Target: NTP pyrophosphohydrolase MazG-like domain-containing protein from Flavobacteriales: MDKLISNVKTWASDKNLLKEENIHAQMLKVLEEVGETAGAILKKKDQEIIDGLGDSFVTLIILCYQLNLEPKDCLQKAWNEIKNRKGKTVNGTFIREE
Starting nanobody: QVQLVESGGGSVQAGGSLRLSCAASGSISSFARMGWYRQAPGKQRELVAAIFRDGVANYADFVKGRFTISRDNAKNTVYLQMNSLKPEDTAVYYCKASGPYDASRGSGESYWGQGTQVTVSS

In silico complex, binder last:
Amino acid sequence: MDKLISNVKTWASDKNLLKEENIHAQMLKVLEEVGETAGAILKKKDQEIIDGLGDSFVTLIILCYQLNLEPKDCLQKAWNEIKNRKGKTVNGTFIREE
Amino acid sequence: QVQLVESGGGSVQAGGSLRLSCAASGSISSFARMGWYRQAPGKQRELVAAIFRDGVANYADFVKGRFTISRDNAKNTVYLQMNSLKPEDTAVYYCKASGPYDASRGSGESYWGQGTQVTVSS
């Protein structure tokens, strides 16, 4: 994982995609890829689901670096929060305790 | 309270070289990205090069391999080696240092130097 994230960073830097001023446009790209993935799921298009998930990761990684954040640190913060989160799984959906 | 001090600017003939330095001083966190921008008279400030702490760098298209950015994280210093200089490189060069996004602030810390003049004569 760390090597893949590093490869994406280097590729995006070479393509001049890591400009700090691009964060709003990049967030729209994230939404686009997630939306395409949702469409692929609804239409049961297996290869498009795999591609869309991958593209969603790439676009999020780029956004992190535009914000001068390490994607790994963002994920670590989220993990630290959820690892102690209480709740139950109901019908396949995790329902958070209030 | 953070100051960025540029040095190394000056006048040079076309085809010559200059090396710019920018040191951060004051009470600061380590910066995630440091870089150089330039502004010629009557033009917008534009990116020249930027570098992350791990050495990953990007360059504007007009650089075309003529400039090299590097950094010394221990000294909070970034360097720009400028070779094969052209008259169109004449501008004030500004150092920028950027910290990570901080939600309590609504932005990352960002600081600019005062600029150093680079003049390239034909």
């Amino acid at each position: 994982m760390d090597k893949l994230i590093s490869n994406v960073k280097t590729w995006a830097s070479d393509k001049n995609l890591l400009k700090e001023e691009n964060i709003h446009a990049q967030m729209l790209k994230v939404l686009e890829e997630v939306g395409e993935t949702a469409g692929a799921i609804l239409k049961k298009k297996d290869q498009e689901i795999i591609d869309g998930l991958g593209d969603s990761f790439v676009t999020l990684i780029i956004l992190c670096y535009q914000l001068n954040l390490e994607p790994k640190d963002c994920l670590q913060k989220a993990w630290n929060e959820i690892k102690n989160r209480k709740g139950k799984t109901v019908n396949g959906t995790f329902i958070r305790e209030e | 309270q953070v100051q960025l001090v540029e040095s190394g600017g000056g006048s040079v003939q076309a085809g010559g070289s200059l090396r710019l330095s920018c040191a951060a001083s004051g009470s600061i966190s380590s910066f995630a990205r440091m870089g150089w921008y330039r502004q010629a008279p009557g033009k917008q400030r534009e990116l020249v090069a930027a570098i992350f702490r791990d050495g990953v760098a990007n360059y504007a298209d007009f650089v075309k391999g003529r400039f090299t950015i590097s950094r010394d994280n221990a000294k909070n210093t970034v360097y720009l080696q400028m070779n094969s200089l052209k008259p169109e490189d004449t501008a004030v060069y500004y150092c920028k240092a950027s910290g990570p996004y901080d939600a309590s602030r609504g932005s990352g810390e960002s600081y600019w130097g005062q600029g150093t003049q680079v003049t390239v004569s034909s």
Structures and binding outcomes alike are computed, by scoring modelled interfaces, and none is a measurement.

## Design 1: A32G

The starting nanobody is the first reference, and residues are numbered sequentially along each chain. The mutation falls in CDR1, where the small side chain of binder A32 packs against target N68, a loop residue. Glycine removes that side chain. The A32G variant's grip on the target is predicted to be looser than before, so the reference stays as it is. The model gives no dependable placement for G32. The likely reason is the loss of the methyl group that rests against N68.

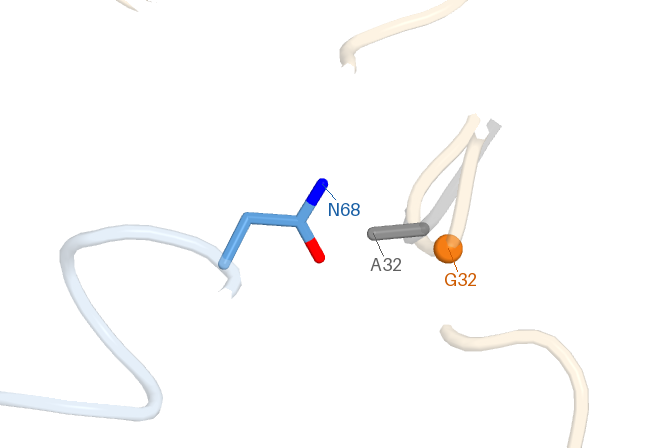
Close-up of A32G, with the old side chain in gray, the new residue in orange and target residue N68 in blue. Here and below, any dashes link polar atoms that lie close in one sampled model; the text follows the consensus of the predictions, so the two can differ.

## Design 2: V56W/P100V

Two binder loops change together. In CDR2, V56 packs on target K9, a helix residue; in CDR3, P100 makes only slight contact with target L67, N68 and L69. For binding to the target, V56W/P100V is predicted to be detrimental, and the reference is kept. Neither new residue is placed with confidence. The much larger tryptophan may fit poorly where valine sat, but the pair is not separated, so the fault could lie with either mutation.

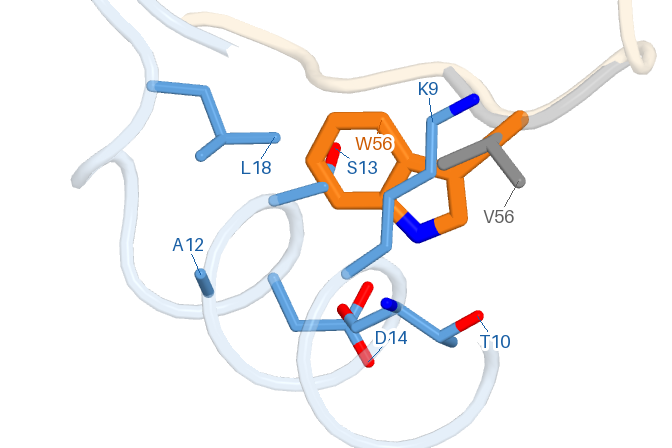
Close-up of V56W, laid onto the earlier design's pose, with target residues K9, T10, A12, S13, D14 and L18.

## Design 3: A57N/G99L

Binder A57, in CDR2, uses its backbone to hydrogen-bond target S13. Binder G99, in CDR3, lies at the edge of the contact, just reaching target L67 and N68. With A57N/G99L, the nanobody is predicted to be a better binder than the reference, and it becomes the new reference. N57 keeps the backbone hydrogen bond to S13, while L99 has only marginal contact with N68. Nearby, the backbone of binder Y59 gains a hydrogen bond to target N16. That added bond may contribute, but the gain cannot be assigned to one mutation.

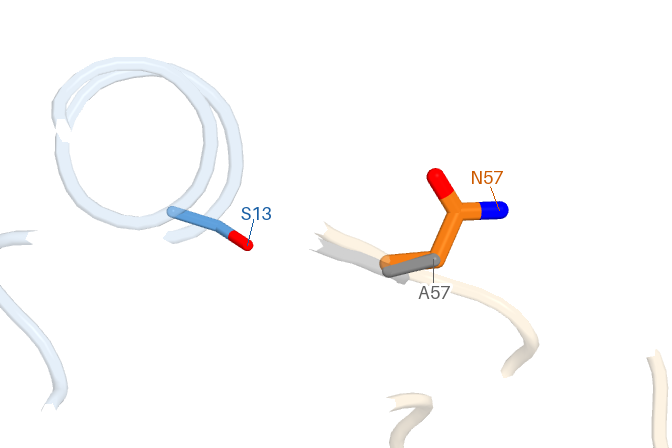
Close-up of A57N, with target residue S13.

## Design 4: L99E/P100R

Both mutations are in CDR3. In the reference, binder L99 grazes target N68, and P100 lightly touches target L67, N68 and L69. Following L99E/P100R, the target is expected to be bound much worse than by the reference, which therefore remains in place. The model does not settle on a position for either new side chain. Putting two charged groups where there were two nonpolar ones is a plausible cause, though the pair does not show which charge matters more.

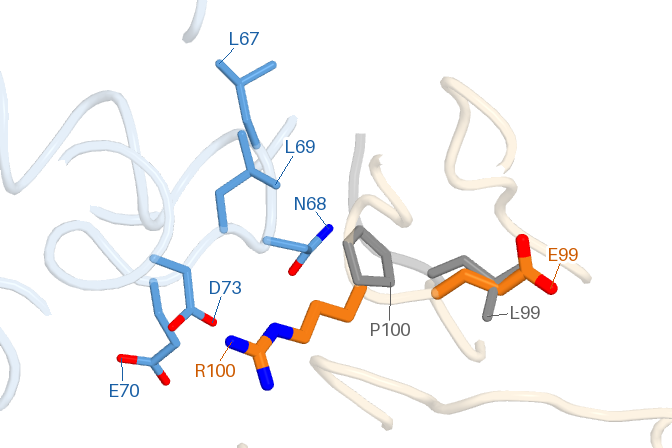
Close-up of L99E and P100R, laid onto the earlier design's pose, with target residues L67, N68, L69, E70 and D73.

## Design 5: F52I

Binder F52 is a CDR2 residue whose aromatic ring packs on three target residues: K9, L18 and Y65. Isoleucine is also nonpolar, but smaller and not aromatic. With F52I in place, the nanobody plausibly binds the target far worse, according to the prediction, and the mutation is dropped. Contacts for I52 cannot be read reliably. The result suggests that greasiness alone is not enough here and that the size or aromatic character of phenylalanine matters.

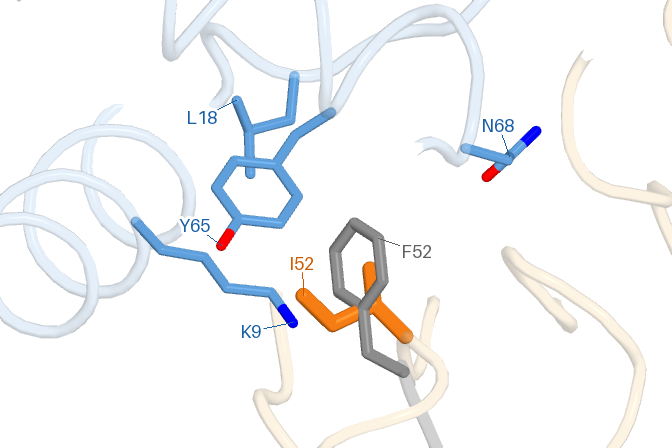
Close-up of F52I, laid onto the earlier design's pose, with target residues K9, L18, Y65 and N68.

## Design 6: R33L

Binder R33, in CDR1, has the richest set of contacts in the reference. Its side chain forms a salt bridge with target E20, hydrogen-bonds N68 and the backbone of L18 and Y65, and packs on E20 and N68. In the R33L variant, the interaction with the target is predicted to be greatly weakened, and the reference stands. No trustworthy pose emerges for L33. Leucine carries no charge and cannot hydrogen-bond through its side chain, which probably accounts for the loss.

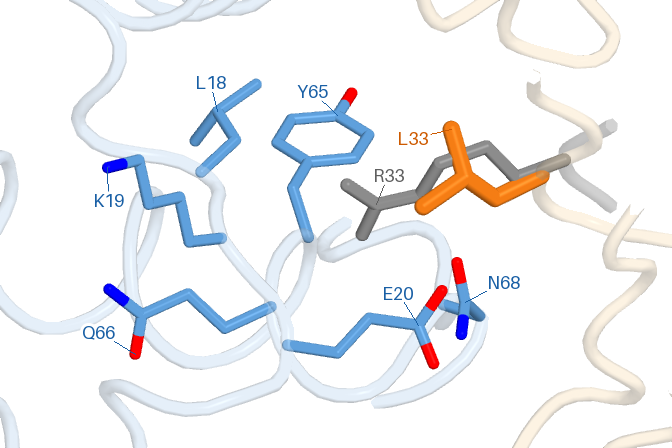
Close-up of R33L, laid onto the earlier design's pose, with target residues L18, K19, E20, Y65, Q66 and N68.

## Design 7: R33Q/Y101Q

The same arginine changes again, now to a polar but neutral residue, alongside a CDR3 mutation. Binder Y101 packs on target L67 and L69 and shares a backbone-to-backbone hydrogen bond with L67. The R33Q/Y101Q variant's grip on the target is predicted to be far looser than before, so neither mutation is carried forward. Neither glutamine has a well-defined position. Loss of the positive charge facing E20 is a likely contributor, but replacing the aromatic Y101 may also cost binding.

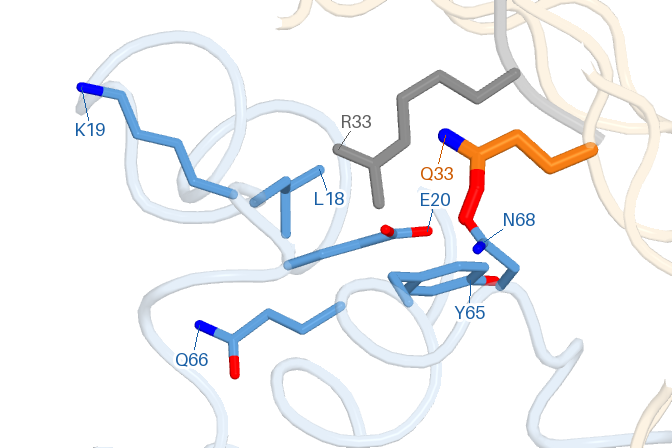
Close-up of R33Q, with target residues L18, K19, E20, Y65, Q66 and N68.

## Design 8: R33T/S110R

Here threonine, short and uncharged, replaces binder R33 and its contacts with target E20, N68, L18 and Y65. In CDR3, S110, which hydrogen-bonds target E20 in the reference model, becomes arginine. For binding to the target, R33T/S110R is predicted to be strongly detrimental, and the reference does not change. The new contacts remain unresolved. As with leucine and glutamine, threonine removes the charge at position 33. The arginine added at 110 evidently does not make up for it, though its own effect is unknown.

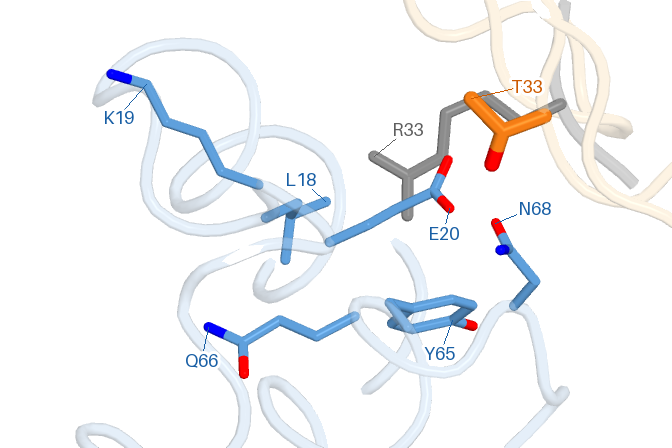
Close-up of R33T, laid onto the earlier design's pose, with target residues L18, K19, E20, Y65, Q66 and N68.

## Design 9: V56I/L99E

Binder V56 packs on target K9 from CDR2, while L99 in CDR3 has its slight contact with target N68. The V56I/L99E nanobody is likely a much poorer binder than the reference, by prediction, and is set aside. Neither I56 nor E99 can be placed confidently. V56I is a modest change between nonpolar side chains, whereas L99E introduces a negative charge. The latter is the more obvious suspect, but the pair leaves the question open.

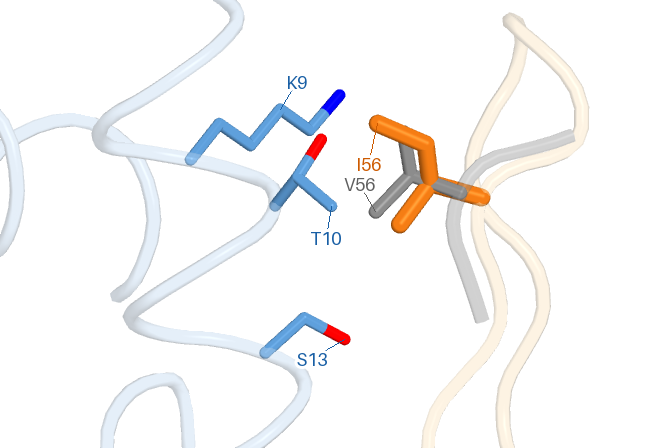
Close-up of V56I, with target residues K9, T10 and S13.

## Design 10: S98G

Binder S98 lies in CDR3 and hydrogen-bonds target E20, the same acidic helix residue that R33 and K96 engage. Glycine has no side chain to offer. Following S98G, the target is expected to be bound much worse than by the reference, which is retained. The model offers no firm contacts for G98. Losing the serine hydroxyl, and with it a polar partner for E20, is the simplest explanation.

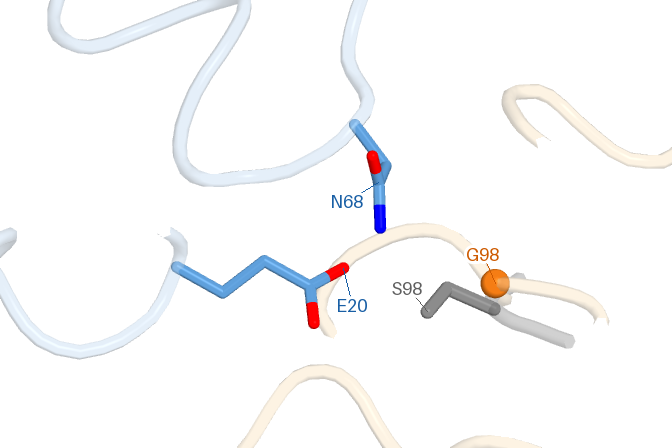
Close-up of S98G, with target residues E20 and N68.

## Design 11: Y59V

Binder Y59 sits in CDR2, and its listed contact with the target is through its backbone, which hydrogen-bonds N16. The mutation exchanges a large aromatic side chain for a small nonpolar one. With Y59V in place, the nanobody plausibly binds the target better, as predicted, and this variant becomes the reference. V59 itself shows only faint contact with N16, and the backbone hydrogen bond is not seen in this model. The contacts therefore do not explain the gain.

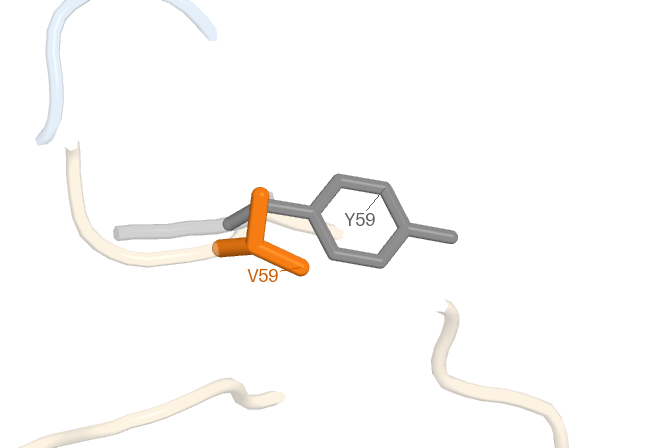
Close-up of Y59V, with no target residue close enough to be drawn.

## Design 12: V56D

This mutation tests position 56 alone. Binder V56 packs on target K9, and aspartate would put a negative charge near that lysine. In the V56D variant, the interaction with the target is predicted to be greatly weakened, and V56 is kept. The pose of D56 is too uncertain to interpret. Opposite charges might have been expected to help, so simple charge matching does not account for this result.

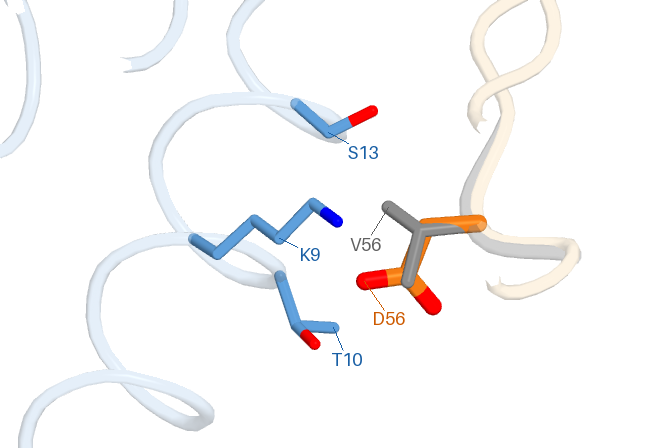
Close-up of V56D, laid onto the earlier design's pose, with target residues K9, T10 and S13.

## Design 13: K96P

Binder K96, in CDR3, forms a salt bridge with target E20. Proline is uncharged. The K96P variant's grip on the target is predicted to be far looser than before, leaving the reference unchanged. P96 has no contacts that can be assigned with confidence. Loss of the positive charge opposite E20 is the likely reason.

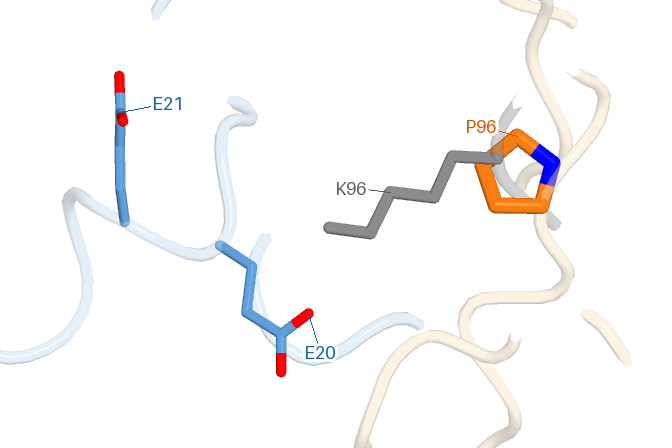
Close-up of K96P, with target residues E20 and E21.

## Design 14: D54E

Binder D54, in CDR2, forms a salt bridge with target K9. Glutamate has the same charge on a side chain one carbon longer. For binding to the target, D54E is predicted to be strongly detrimental, and D54 remains in the reference. E54 still pairs with K9 but now comes close to target E70, another acid. Elsewhere, binder L47 no longer packs on target K19. Repulsion between E54 and E70 is a plausible cause.

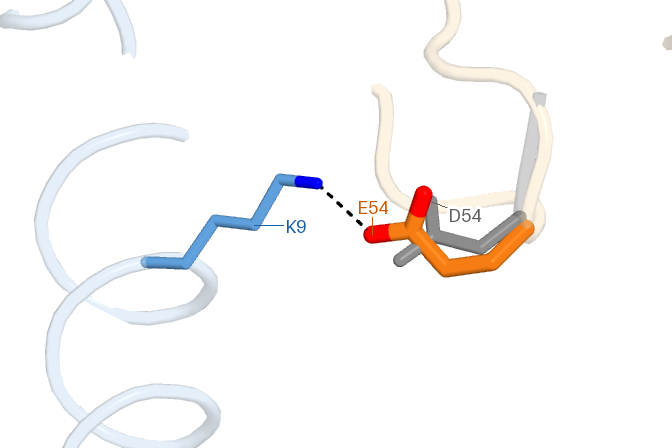
Close-up of D54E, with target residue K9.

## Design 15: V56L/N58I

Both mutations lie in CDR2. Binder V56 packs on target K9, and the side chain of N58 hydrogen-bonds target N16. The V56L/N58I nanobody is likely a much poorer binder than the reference, again by prediction, and is not adopted. L56 packs on K9, T10 and S13, and I58 packs on S13 and K19, yet F52 loses its packing on Y65. These extra nonpolar contacts do not compensate. Isoleucine's inability to hydrogen-bond N16 may be part of the cost, though the two mutations are not separated.

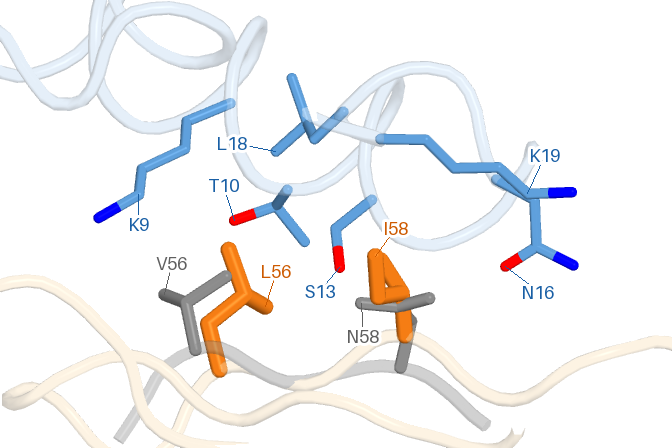
Close-up of V56L and N58I, with target residues K9, T10, S13, N16, L18 and K19.

## Design 16: N58E/S104R

Binder N58 again starts with its hydrogen bond to target N16. S104, in CDR3, has no lasting contact with the target. Following N58E/S104R, the target is expected to be bound better than by the reference, and the pair is carried forward. E58 packs on target S13, N16 and L18, and its side chain hydrogen-bonds the backbone of L17 and L18. R104, like the serine before it, has no stable contact. The new contacts at position 58 offer a likely reason, but a contribution from S104R cannot be excluded.

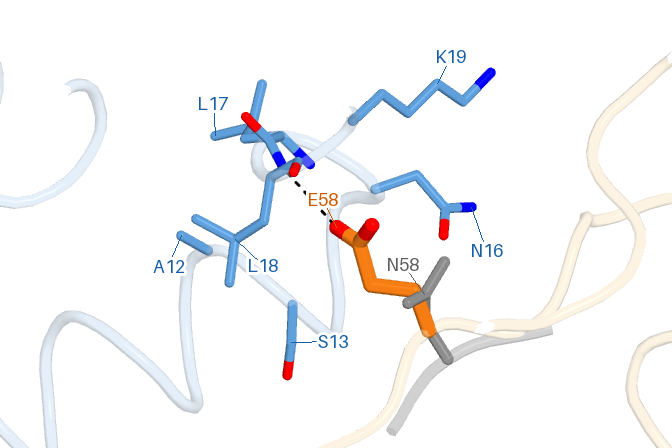
Close-up of N58E, with target residues A12, S13, N16, L17, L18 and K19.

## Design 17: S110A

Binder S110, in CDR3, has no steady contact with the target in the current reference. Alanine removes its hydroxyl. With S110A in place, the nanobody plausibly binds the target about the same, by prediction, and the reference is retained. A110 also makes no steady contact. Two hydrogen bonds disappear elsewhere, from the backbone of N57 to target S13 and from the side chain of K64 to the backbone of target D14. The contacts alone would suggest some loss, so they do not explain the even result.

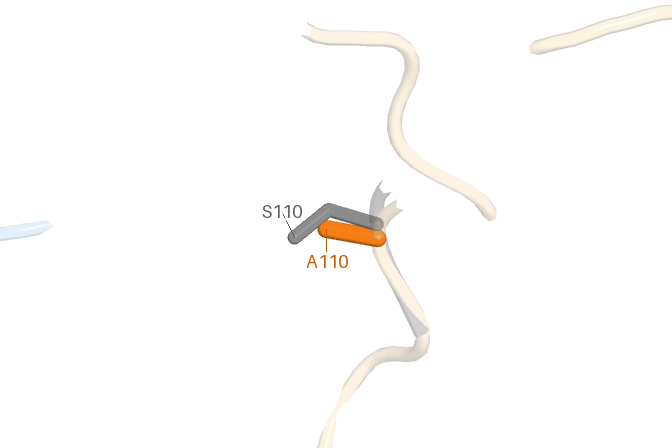
Close-up of S110A, with no target residue close enough to be drawn.

## Final design and lessons

The best design is the reference set by N58E/S104R, which also carries A57N, G99L and Y59V. It is predicted to bind far better than the starting nanobody, with moderate confidence in its modelled interface.

Final nanobody: QVQLVESGGGSVQAGGSLRLSCAASGSISSFARMGWYRQAPGKQRELVAAIFRDGVNEVADFVKGRFTISRDNAKNTVYLQMNSLKPEDTAVYYCKASLPYDARRGSGESYWGQGTQVTVSS

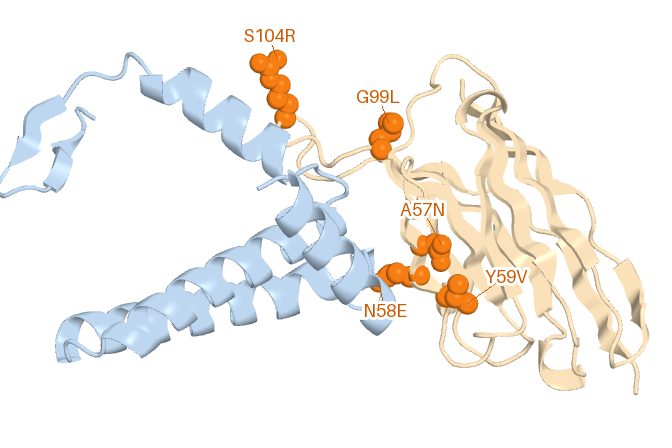
The whole final complex, with the target in pale blue, the binder in pale orange and the side chains that differ from the start as orange spheres.

The predictions favor a binder that brings positive charge and hydrogen bonding to target E20. Arginine at position 33 is the clearest case, since all three neutral replacements fare much worse, although two of them come with a second mutation. K96 and S98 also face E20, and changing either alone is costly.

Around target K9, the predictions favor an aromatic side chain at position 52 and the shorter acid, aspartate, at 54. V56 is best kept: aspartate fails there alone, while tryptophan, isoleucine and leucine fail only in pairs. At position 58, glutamate is favored for its reach to the backbone of L17 and L18, with the caveat that it arrives together with S104R.

Small details count too. A32 is worth keeping beside N68, and valine is preferred to tyrosine at 59 for reasons the contacts do not reveal. Y101 contacts L67 and L69, but its importance is untested on its own. Position 110 tolerates alanine.

The main things to avoid are losing positive charge opposite E20, bringing a longer acid near E70, and trading polar groups for nonpolar ones where the target offers hydrogen bonds. Glutamate at 99 is also a poor prospect, since both pairs containing it fare much worse, though it is never tested alone.